The target was a late embryogenesis abundant protein LEA-2 subgroup domain-containing protein from Bacteroidota, possibly a single domain of it.

Target sequence: MKNKLLLCSYLILSLAMTACRAPKDLEFREYNSVSLDNMSFTSSTLKMNLVYYNPNNFGLELKRTELDIYVDSTFLGHSSQELQVAVPRRDVFTIPLKVELDMKNLLKNGLTTLLNKEVLVRAVGNVKVGKAGVYKNIKVDYSSKQQFSLF

Starting minibinder sequence: SEEELMELKGQGLLLLIAFRLKAARNGLEDDPEVKRAFRALYEAIRADDPEAIREGMKEVKRIIREIDAQ

Here is the predicted structure of the unmutated complex.
Amino acid sequence: MKNKLLLCSYLILSLAMTACRAPKDLEFREYNSVSLDNMSFTSSTLKMNLVYYNPNNFGLELKRTELDIYVDSTFLGHSSQELQVAVPRRDVFTIPLKVELDMKNLLKNGLTTLLNKEVLVRAVGNVKVGKAGVYKNIKVDYSSKQQFSLF
Amino acid sequence: SEEELMELKGQGLLLLIAFRLKAARNGLEDDPEVKRAFRALYEAIRADDPEAIREGMKEVKRIIREIDAQ
């Protein structure tokens, strides 16, 4: 009797510890509010909101993003943002994205990429995330194929 | 001038990026009017033709306003 009850308690604790080991990836839902600010050769900013879902049973806070953005290996621009975006458990959240565009590079190297029906979007850099006041910088090298055809 | 042409090409390119994103979000990638307007501005930028760029930008902006009004 006693030994079986102790074994059941041990098994329950083991299952609970196992259940907390692997954070799930955030799930993209949509983008919206696309705009271009300062439509000039010297200062151009692409803005949008990215809507994600956090499937995890824990929340965190996104404090900073420092990302270089590429489309089909062409450098699009740099995003450096100080944020305080709550990422609630089991809920949707919105990340404002601002990308400072490299217009000289885009004019020189990027125009033909706009004709491709499938593009590879790559974000490389660091993000600062945390919870309960404890934050870490995490390296990011994320790539996503996007199907988009105008031709 | 060369500086003025580069500024205009930059504005046209920015508008093409926004147009492509907006068309994709609204399921309009295959719409013939969208494709024609995109191609016209794209080719105008490649040709370094300031008047064609201005005309192409006007048409793309018109379509964006129509999408936004829906």
């Amino acid at each position: 009797m006693k030994n079986k009850l102790l074994l059941c308690s041990y098994l329950i604790l083991s299952l609970a510890m196992t259940a907390c080991r692997a954070p799930k990836d955030l799930e993209f839902r949509e983008y919206n509010s696309v705009s271009l600010d300062n439509m000039s050769f010297t200062s151009s900013t692409l803005k949008m909101n990215l809507v994600y879902y956090n499937p995890n049973n824990f929340g965190l806070e996104l404090k900073r993003t420092e990302l270089d953005i590429y489309v089909d290996s062409t450098f699009l621009g740099h995003s450096s943002q100080e944020l305080q975006v709550a990422v609630p458990r089991r809920d949707v959240f919105t990340i404002p994205l601002k990308v400072e565009l490299d217009m000289k590079n885009l004019l020189k190297n990027g125009l033909t990429t706009l004709l491709n029906k499938e593009v590879l979007v790559r974000a490389v850099g660091n993000v600062k995330v945390g919870k309960a006041g404890v934050y870490k910088n995490i390296k990011v090298d994320y790539s996503s194929k996007q199907q988009f055809s105008l031709f | 001038s060369e500086e003025e042409l580069m500024e205009l090409k930059g504005q046209g390119l920015l508008l093409l990026i926004a147009f492509r994103l907006k068309a994709a979000r609204n399921g309009l990638e295959d719409d013939p009017e969208v494709k024609r307007a995109f191609r016209a501005l794209y080719e105008a930028i490649r040709a370094d033709d300031p008047e064609a760029i201005r005309e192409g930008m006007k048409e793309v902006k018109r379509i964006i306003r129509e999408i936004d009004a829906q």

All structures and binding outcomes described here were predicted by computation, not measured in the laboratory.

## Trial 1: Position 10

The mutation p.Gly10Ala left predicted affinity essentially unchanged. Alanine generally suits a helix better than glycine, but neither version of the binder's first helix could be placed reliably on the target. The starting design remained the parent sequence.

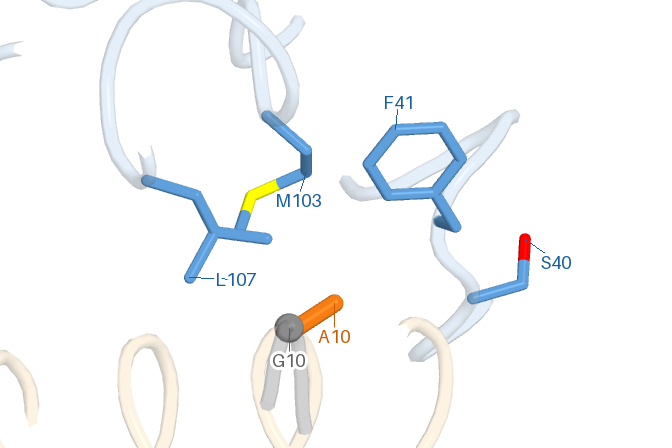
The p.Gly10Ala site with target Ser40, Phe41, Met103 and Leu107, showing the old side chain in gray, the new in orange and target residues in blue. Here and below, any dashes link polar atoms that lie close in one sampled model; some don't hold up in repeat predictions, and the text doesn't count them.

## Trial 2: Positions 14 and 20

The pair p.Leu14His + p.Arg20Asn was inferior by the score and was dropped. It made one first-helix residue more polar and removed the charge from another. With docking uncertain before and after, contacts could not explain the decline.

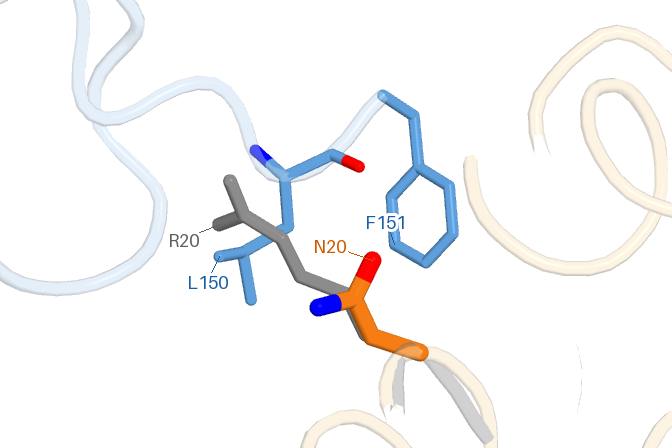
The p.Arg20Asn site with target Leu150 and Phe151, the old binder laid onto the new pose.

## Trial 3: Positions 25 and 45

The combination p.Arg25Gln + p.Ile45Val was predicted to be harmless but offered no gain. Removing a charge from the first helix and shortening a second-helix side chain left the binding mode unresolved, and the parent sequence stayed.

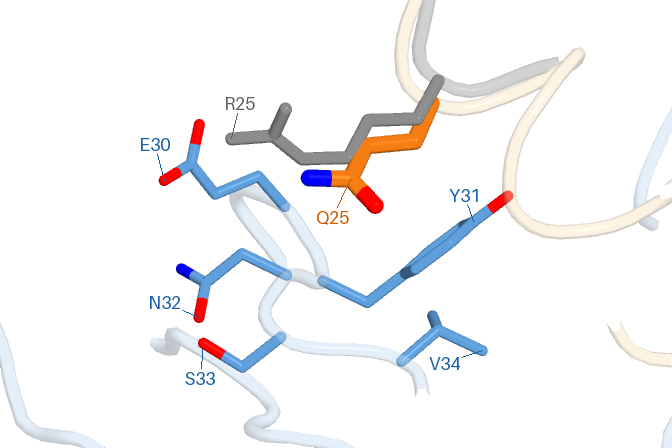
The p.Arg25Gln site with target Glu30, Tyr31, Asn32, Ser33 and Val34.

## Trial 4: Positions 9, 30 and 35

With p.Lys9Val + p.Asp30Glu + p.Lys35Arg, predicted affinity fell. These rejected mutations lay in the first helix, a loop and the second helix, respectively. No dependable complex emerged to suggest a cause.

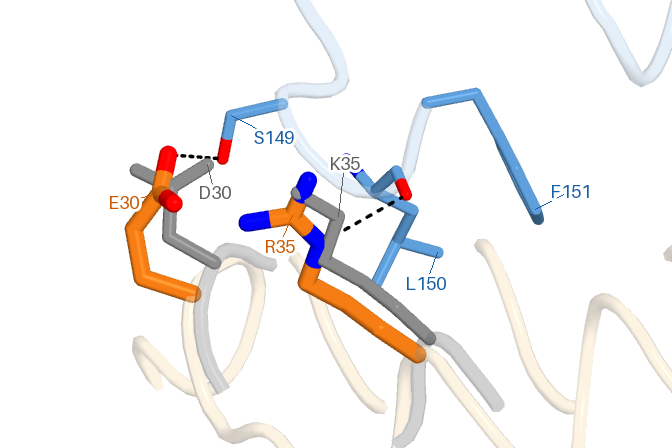
The p.Lys35Arg + p.Asp30Glu sites with target Ser149, Leu150 and Phe151.

## Trial 5: Position 14

The mutation p.Leu14Gly was predicted to strengthen binding greatly and gave a new parent sequence. The binder now docked convincingly, with Gly14 just grazing target Leu36, Leu101 and Met103. Leucine had probably been too bulky to let the first helix settle against this hydrophobic patch.

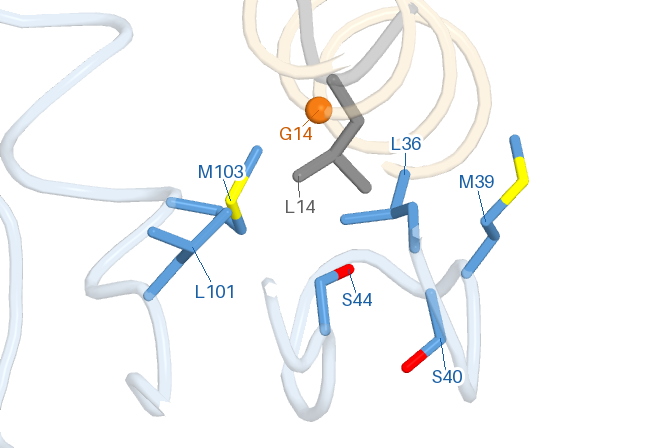
The p.Leu14Gly site with target Leu36, Met39, Ser40, Ser44, Leu101 and Met103.

## Trial 6: Positions 14, 38 and 46

The set p.Gly14Leu + p.Phe38Tyr + p.Arg46Tyr was far inferior by the score and was discarded. In the parent's second helix, Phe38 had rested on target Leu114 and Phe151, while Arg46 brushed target Leu111. The variant had no reliable placement. Renewed crowding at position 14 was a likely cause, although the mutations were not separated.

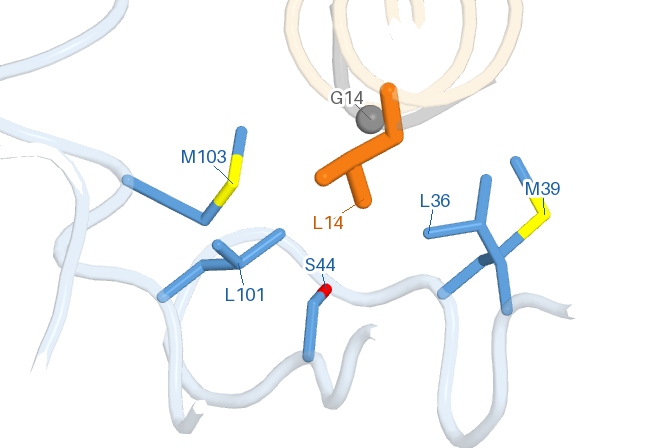
The p.Gly14Leu site with target Leu36, Met39, Ser44, Leu101 and Met103.

## Trial 7: Positions 6 and 10

Predicted affinity rose with p.Met6Arg + p.Gly10Ala, and both were carried forward. Arg6 lay against target Phe41, as methionine had. Gly10 had only skimmed target Phe41, Met103 and Leu107, whereas Ala10 packed against Phe41 and Met103. Elsewhere, binder Glu7 lost its packing on target Ser40, and binder Leu13 on target Leu114.

The added methyl group may have filled a small gap. However, alanine had been tried alone only before the binder docked reliably, so neither mutation could take sole credit.

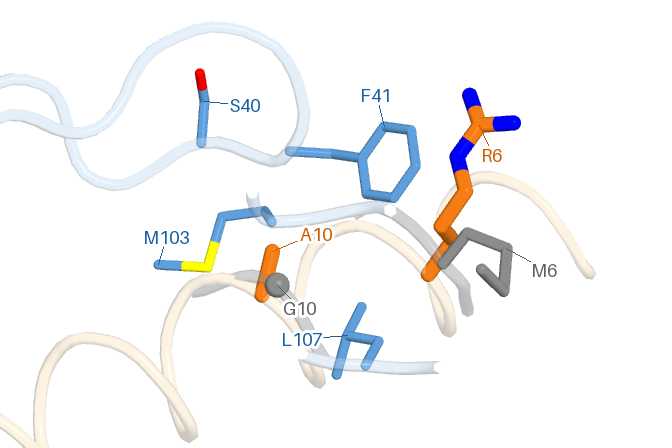
The p.Gly10Ala + p.Met6Arg sites with target Ser40, Phe41, Met103 and Leu107.

## Trial 8: Positions 7, 16 and 20

The set p.Glu7Tyr + p.Leu16Phe + p.Arg20Gln was predicted to be very harmful and was rejected. Binder Glu7 had hydrogen-bonded to the backbone of target Phe41, and binder Leu16 had packed on target Leu114. Binder Arg20 had bonded to the backbone of target Thr113, Leu114 and Asn116. Altering these anchors together left the docking uncertain and the individual effects unknown.

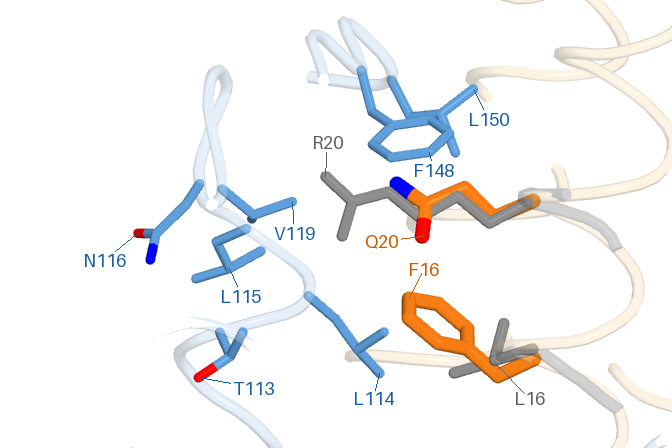
The p.Arg20Gln + p.Leu16Phe sites with target Thr113, Leu114, Leu115, Asn116, Val119, Phe148 and Leu150, the variant laid onto the earlier design's pose.

## Trial 9: Position 9

The mutation p.Lys9Leu was predicted to weaken binding, so lysine stayed. Both side chains lay against target Leu107, and binder Glu7 regained contact with target Ser40. The contacts did not explain the loss, but a more hydrophobic residue beside a target leucine was evidently no guarantee of improvement.

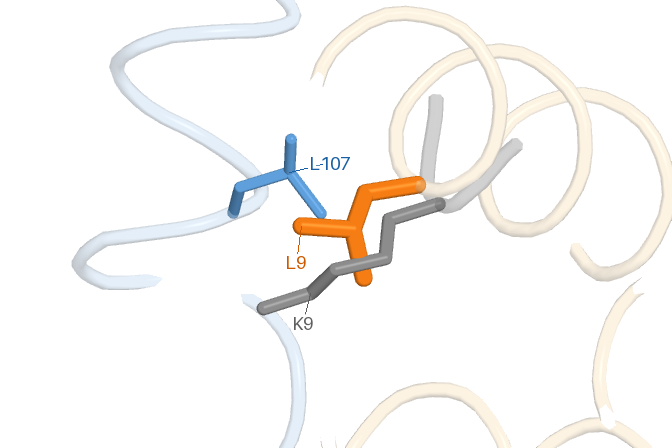
The p.Lys9Leu site with target Leu107.

## Trial 10: Positions 25 and 46

The pair p.Arg25Lys + p.Arg46Gln was inferior by the score and was set aside. Like arginine, Lys25 formed a salt bridge with target Glu30, packed on target Tyr31 and hydrogen-bonded to its backbone. Gln46 lost arginine's glancing contact with target Leu111 and Thr112, while binder Glu7 gained target Ser40. Either the shorter reach at 46 or a subtler change at 25 could have been responsible.

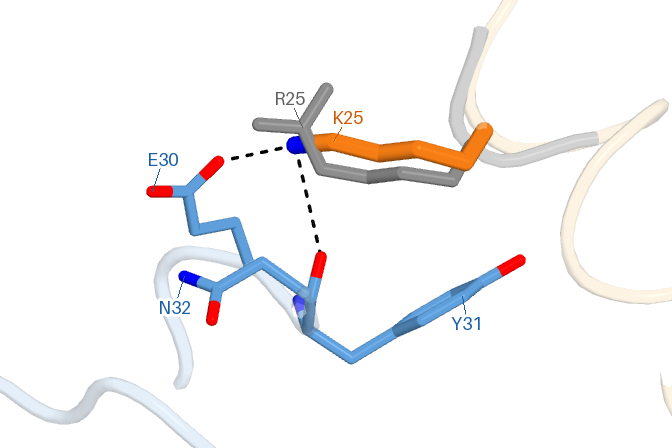
The p.Arg25Lys site with target Glu30, Tyr31 and Asn32.

## Trial 11: Position 7

With p.Glu7Ile, predicted affinity fell sharply, and glutamate was retained. Isoleucine still packed on target Phe41, but its hydrocarbon side chain could not reproduce the hydrogen bond to that residue's backbone, a probable reason for the drop. Binder Leu15 also lost target Met39, although binder Leu13 regained target Leu114.

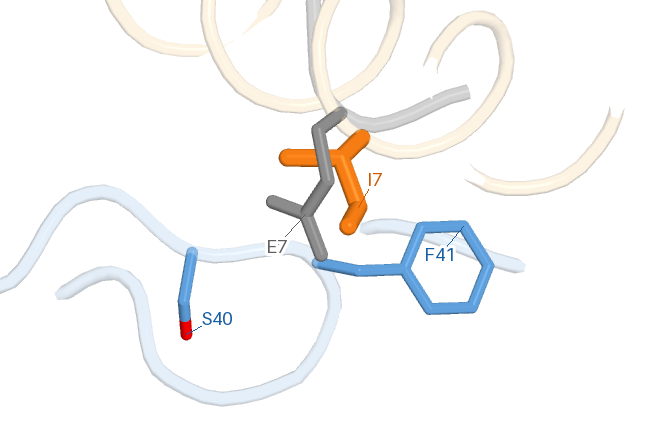
The p.Glu7Ile site with target Ser40 and Phe41.

## Trial 12: Positions 13, 18 and 38

The combination p.Leu13Ile + p.Ala18Leu + p.Phe38Tyr was predicted to be helpful and became the parent sequence. Ile13 kept target Leu106 and Leu107 and exchanged Met103 for Leu111 and Leu114. Where Ala18 had scarcely reached target Val34, Leu36 and Leu46, Leu18 packed on Val34 and Ser35. Tyr38 preserved the packing on target Leu150 and Phe151 and added a hydrogen bond to the Leu114 backbone, presumably through its hydroxyl.

Binder Glu7 gained target Ser40, while binder Arg20 lost its bond to target Thr113. Fuller packing and the new bond may both have contributed, but no mutation was isolated. Tyr38 was at least compatible with an improved design, which trial 6 could not have shown.

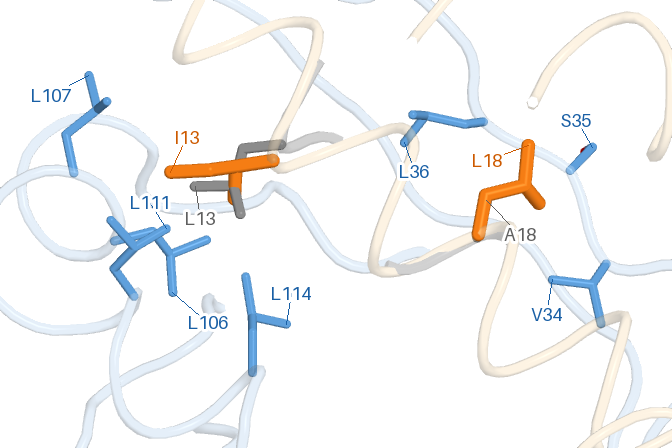
The p.Leu13Ile + p.Ala18Leu sites with target Val34, Ser35, Leu36, Leu106, Leu107, Leu111 and Leu114.

## Trial 13: Positions 7, 39 and 61

The set p.Glu7Phe + p.Arg39Leu + p.Lys61Ile was predicted to weaken binding greatly and was not adopted. Phe7 kept the packing on target Ser40 and Phe41 but lacked the backbone hydrogen bond. Leu39 met target Phe151 as arginine had, and position 61, in the third helix, made no lasting target contact either way. Binder Gln11 lost its bond to the target Met39 backbone, and binder Ile13 traded target Leu114 for Met103. The missing hydrogen bonds were plausible causes, though unproven.

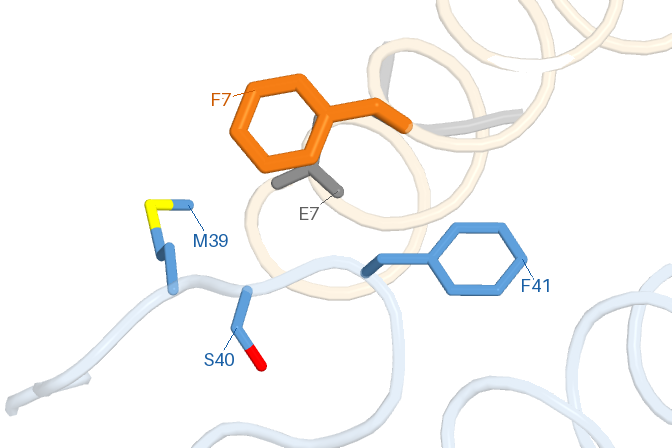
The p.Glu7Phe site with target Met39, Ser40 and Phe41.

## Trial 14: Position 7

The mutation p.Glu7Met lowered predicted affinity, leaving the parent sequence in place. Flexible methionine still lay against target Ser40 and Phe41, but the hydrogen bond disappeared again. Binder Gln11 also lost its bond to target Met39, and binder Leu15 its packing there. Glutamate's carboxylate thus seemed to help hold this stretch of helix against the target.

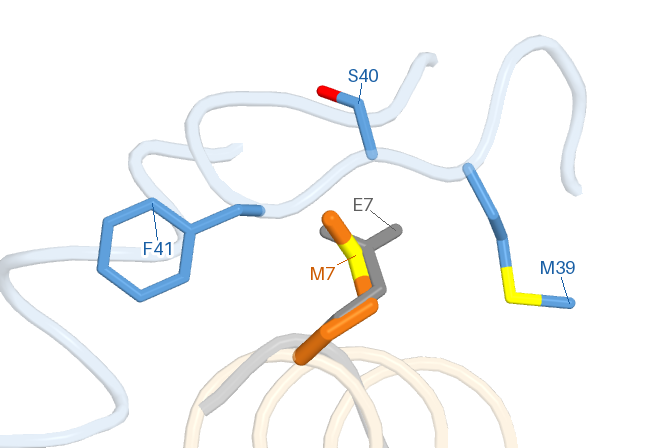
The p.Glu7Met site with target Met39, Ser40 and Phe41.

## Trial 15: Position 21

The variant p.Leu21Val was far inferior by the score, so leucine stayed. Valine kept the main-chain hydrogen bond to target Tyr31 and the packing on Tyr31 and Val34, but no longer reached target Leu46. Binder Ile13 gained target Met103. The shorter side chain probably left a hydrophobic gap, and valine's lower helix propensity may have added to the cost.

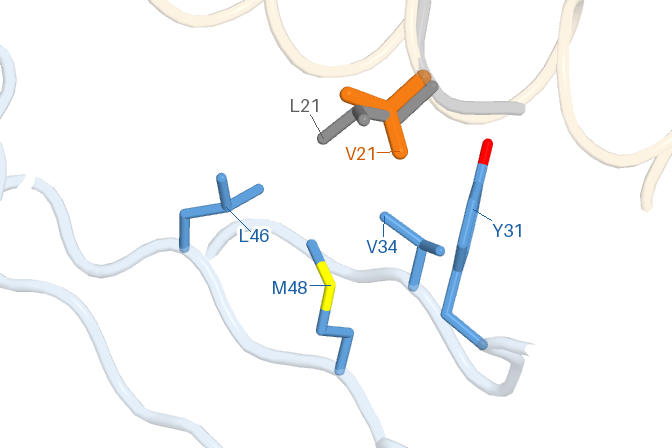
The p.Leu21Val site with target Tyr31, Val34, Leu46 and Met48.

## Trial 16: Position 20

Predicted affinity fell steeply with p.Arg20Leu, which was rejected. Arginine had hydrogen-bonded to the backbone of target Leu114 and Asn116 while packing on Phe148 and Leu150. The variant docked differently, placing Leu20 against target Met39, Phe41 and Met103. Arginine's polar tip therefore appeared to help fix the binder's position.

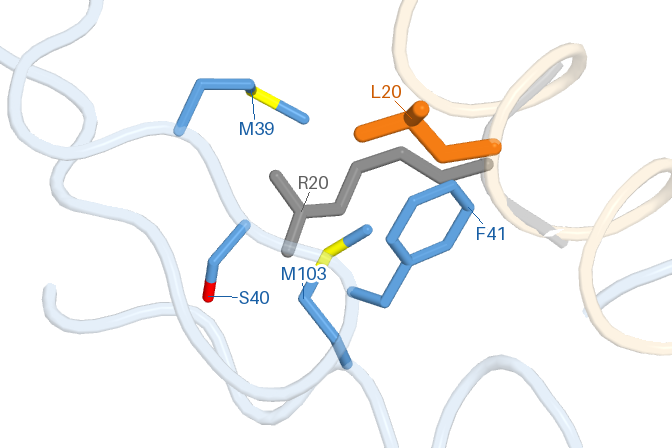
The p.Arg20Leu site with target Met39, Ser40, Phe41 and Met103, the old binder laid onto the new pose.

## Trial 17: Position 39

The mutation p.Arg39Asn was predicted to be very harmful and was dropped. Arginine had extended from the second helix to lie against target Phe151, whereas asparagine made no persistent contact. It was probably too short to cover the aromatic ring.

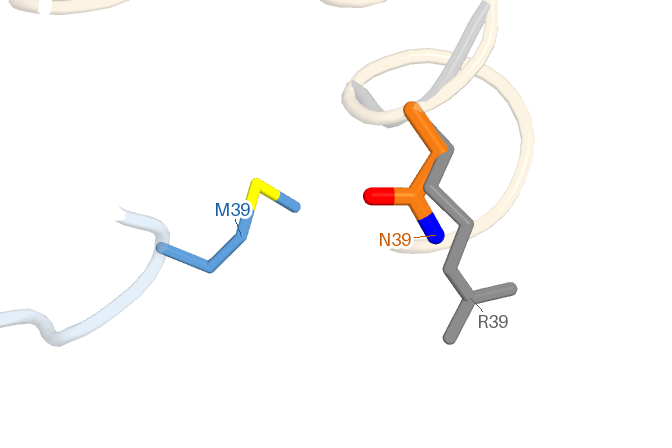
The p.Arg39Asn site with target Met39, the old binder laid onto the new pose.

The best design overall came from trial 12 and carried p.Met6Arg + p.Gly10Ala + p.Leu13Ile + p.Leu14Gly + p.Ala18Leu + p.Phe38Tyr. It had a confidently modelled interface and was far superior to the starting design by the score.

Final sequence: SEEELRELKAQGIGLLILFRLKAARNGLEDDPEVKRAYRALYEAIRADDPEAIREGMKEVKRIIREIDAQ

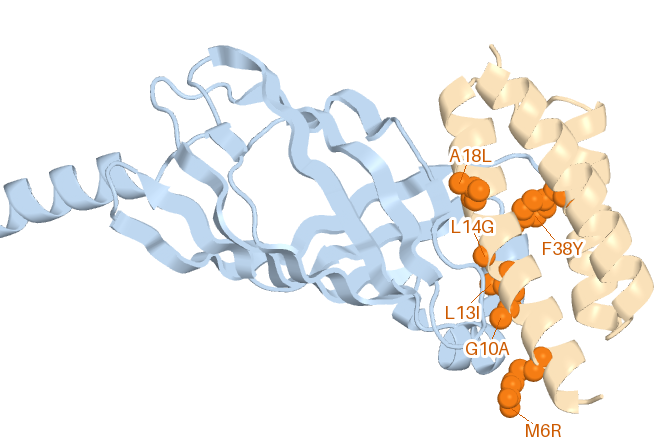
The whole final complex, with the target in pale blue, the binder in pale orange and side chains that differ from the start as orange spheres.

The predictions favored two helices covering a largely hydrophobic target surface, with side chains sized to fit. On the binder's first helix, Gly14 left room near target Leu36, Leu101 and Met103, while Leu21 reached target Leu46. Ala10, Ile13 and Leu18 supplied further packing, although their benefits appeared only in combinations. On the second helix, aromatic Tyr38 and Tyr42 bonded to the backbone of target Leu114 and Leu111, respectively, and long Arg39 covered target Phe151.

The models also favored polar anchors on the first helix: Glu7 for the target Phe41 backbone, Arg20 for the target Leu114 and Asn116 backbone, and a positive residue at 25 for target Glu30. They argued against bulk at binder position 14, shorter side chains at 21 and 39, and hydrophobic replacements at 7, 9 and 20.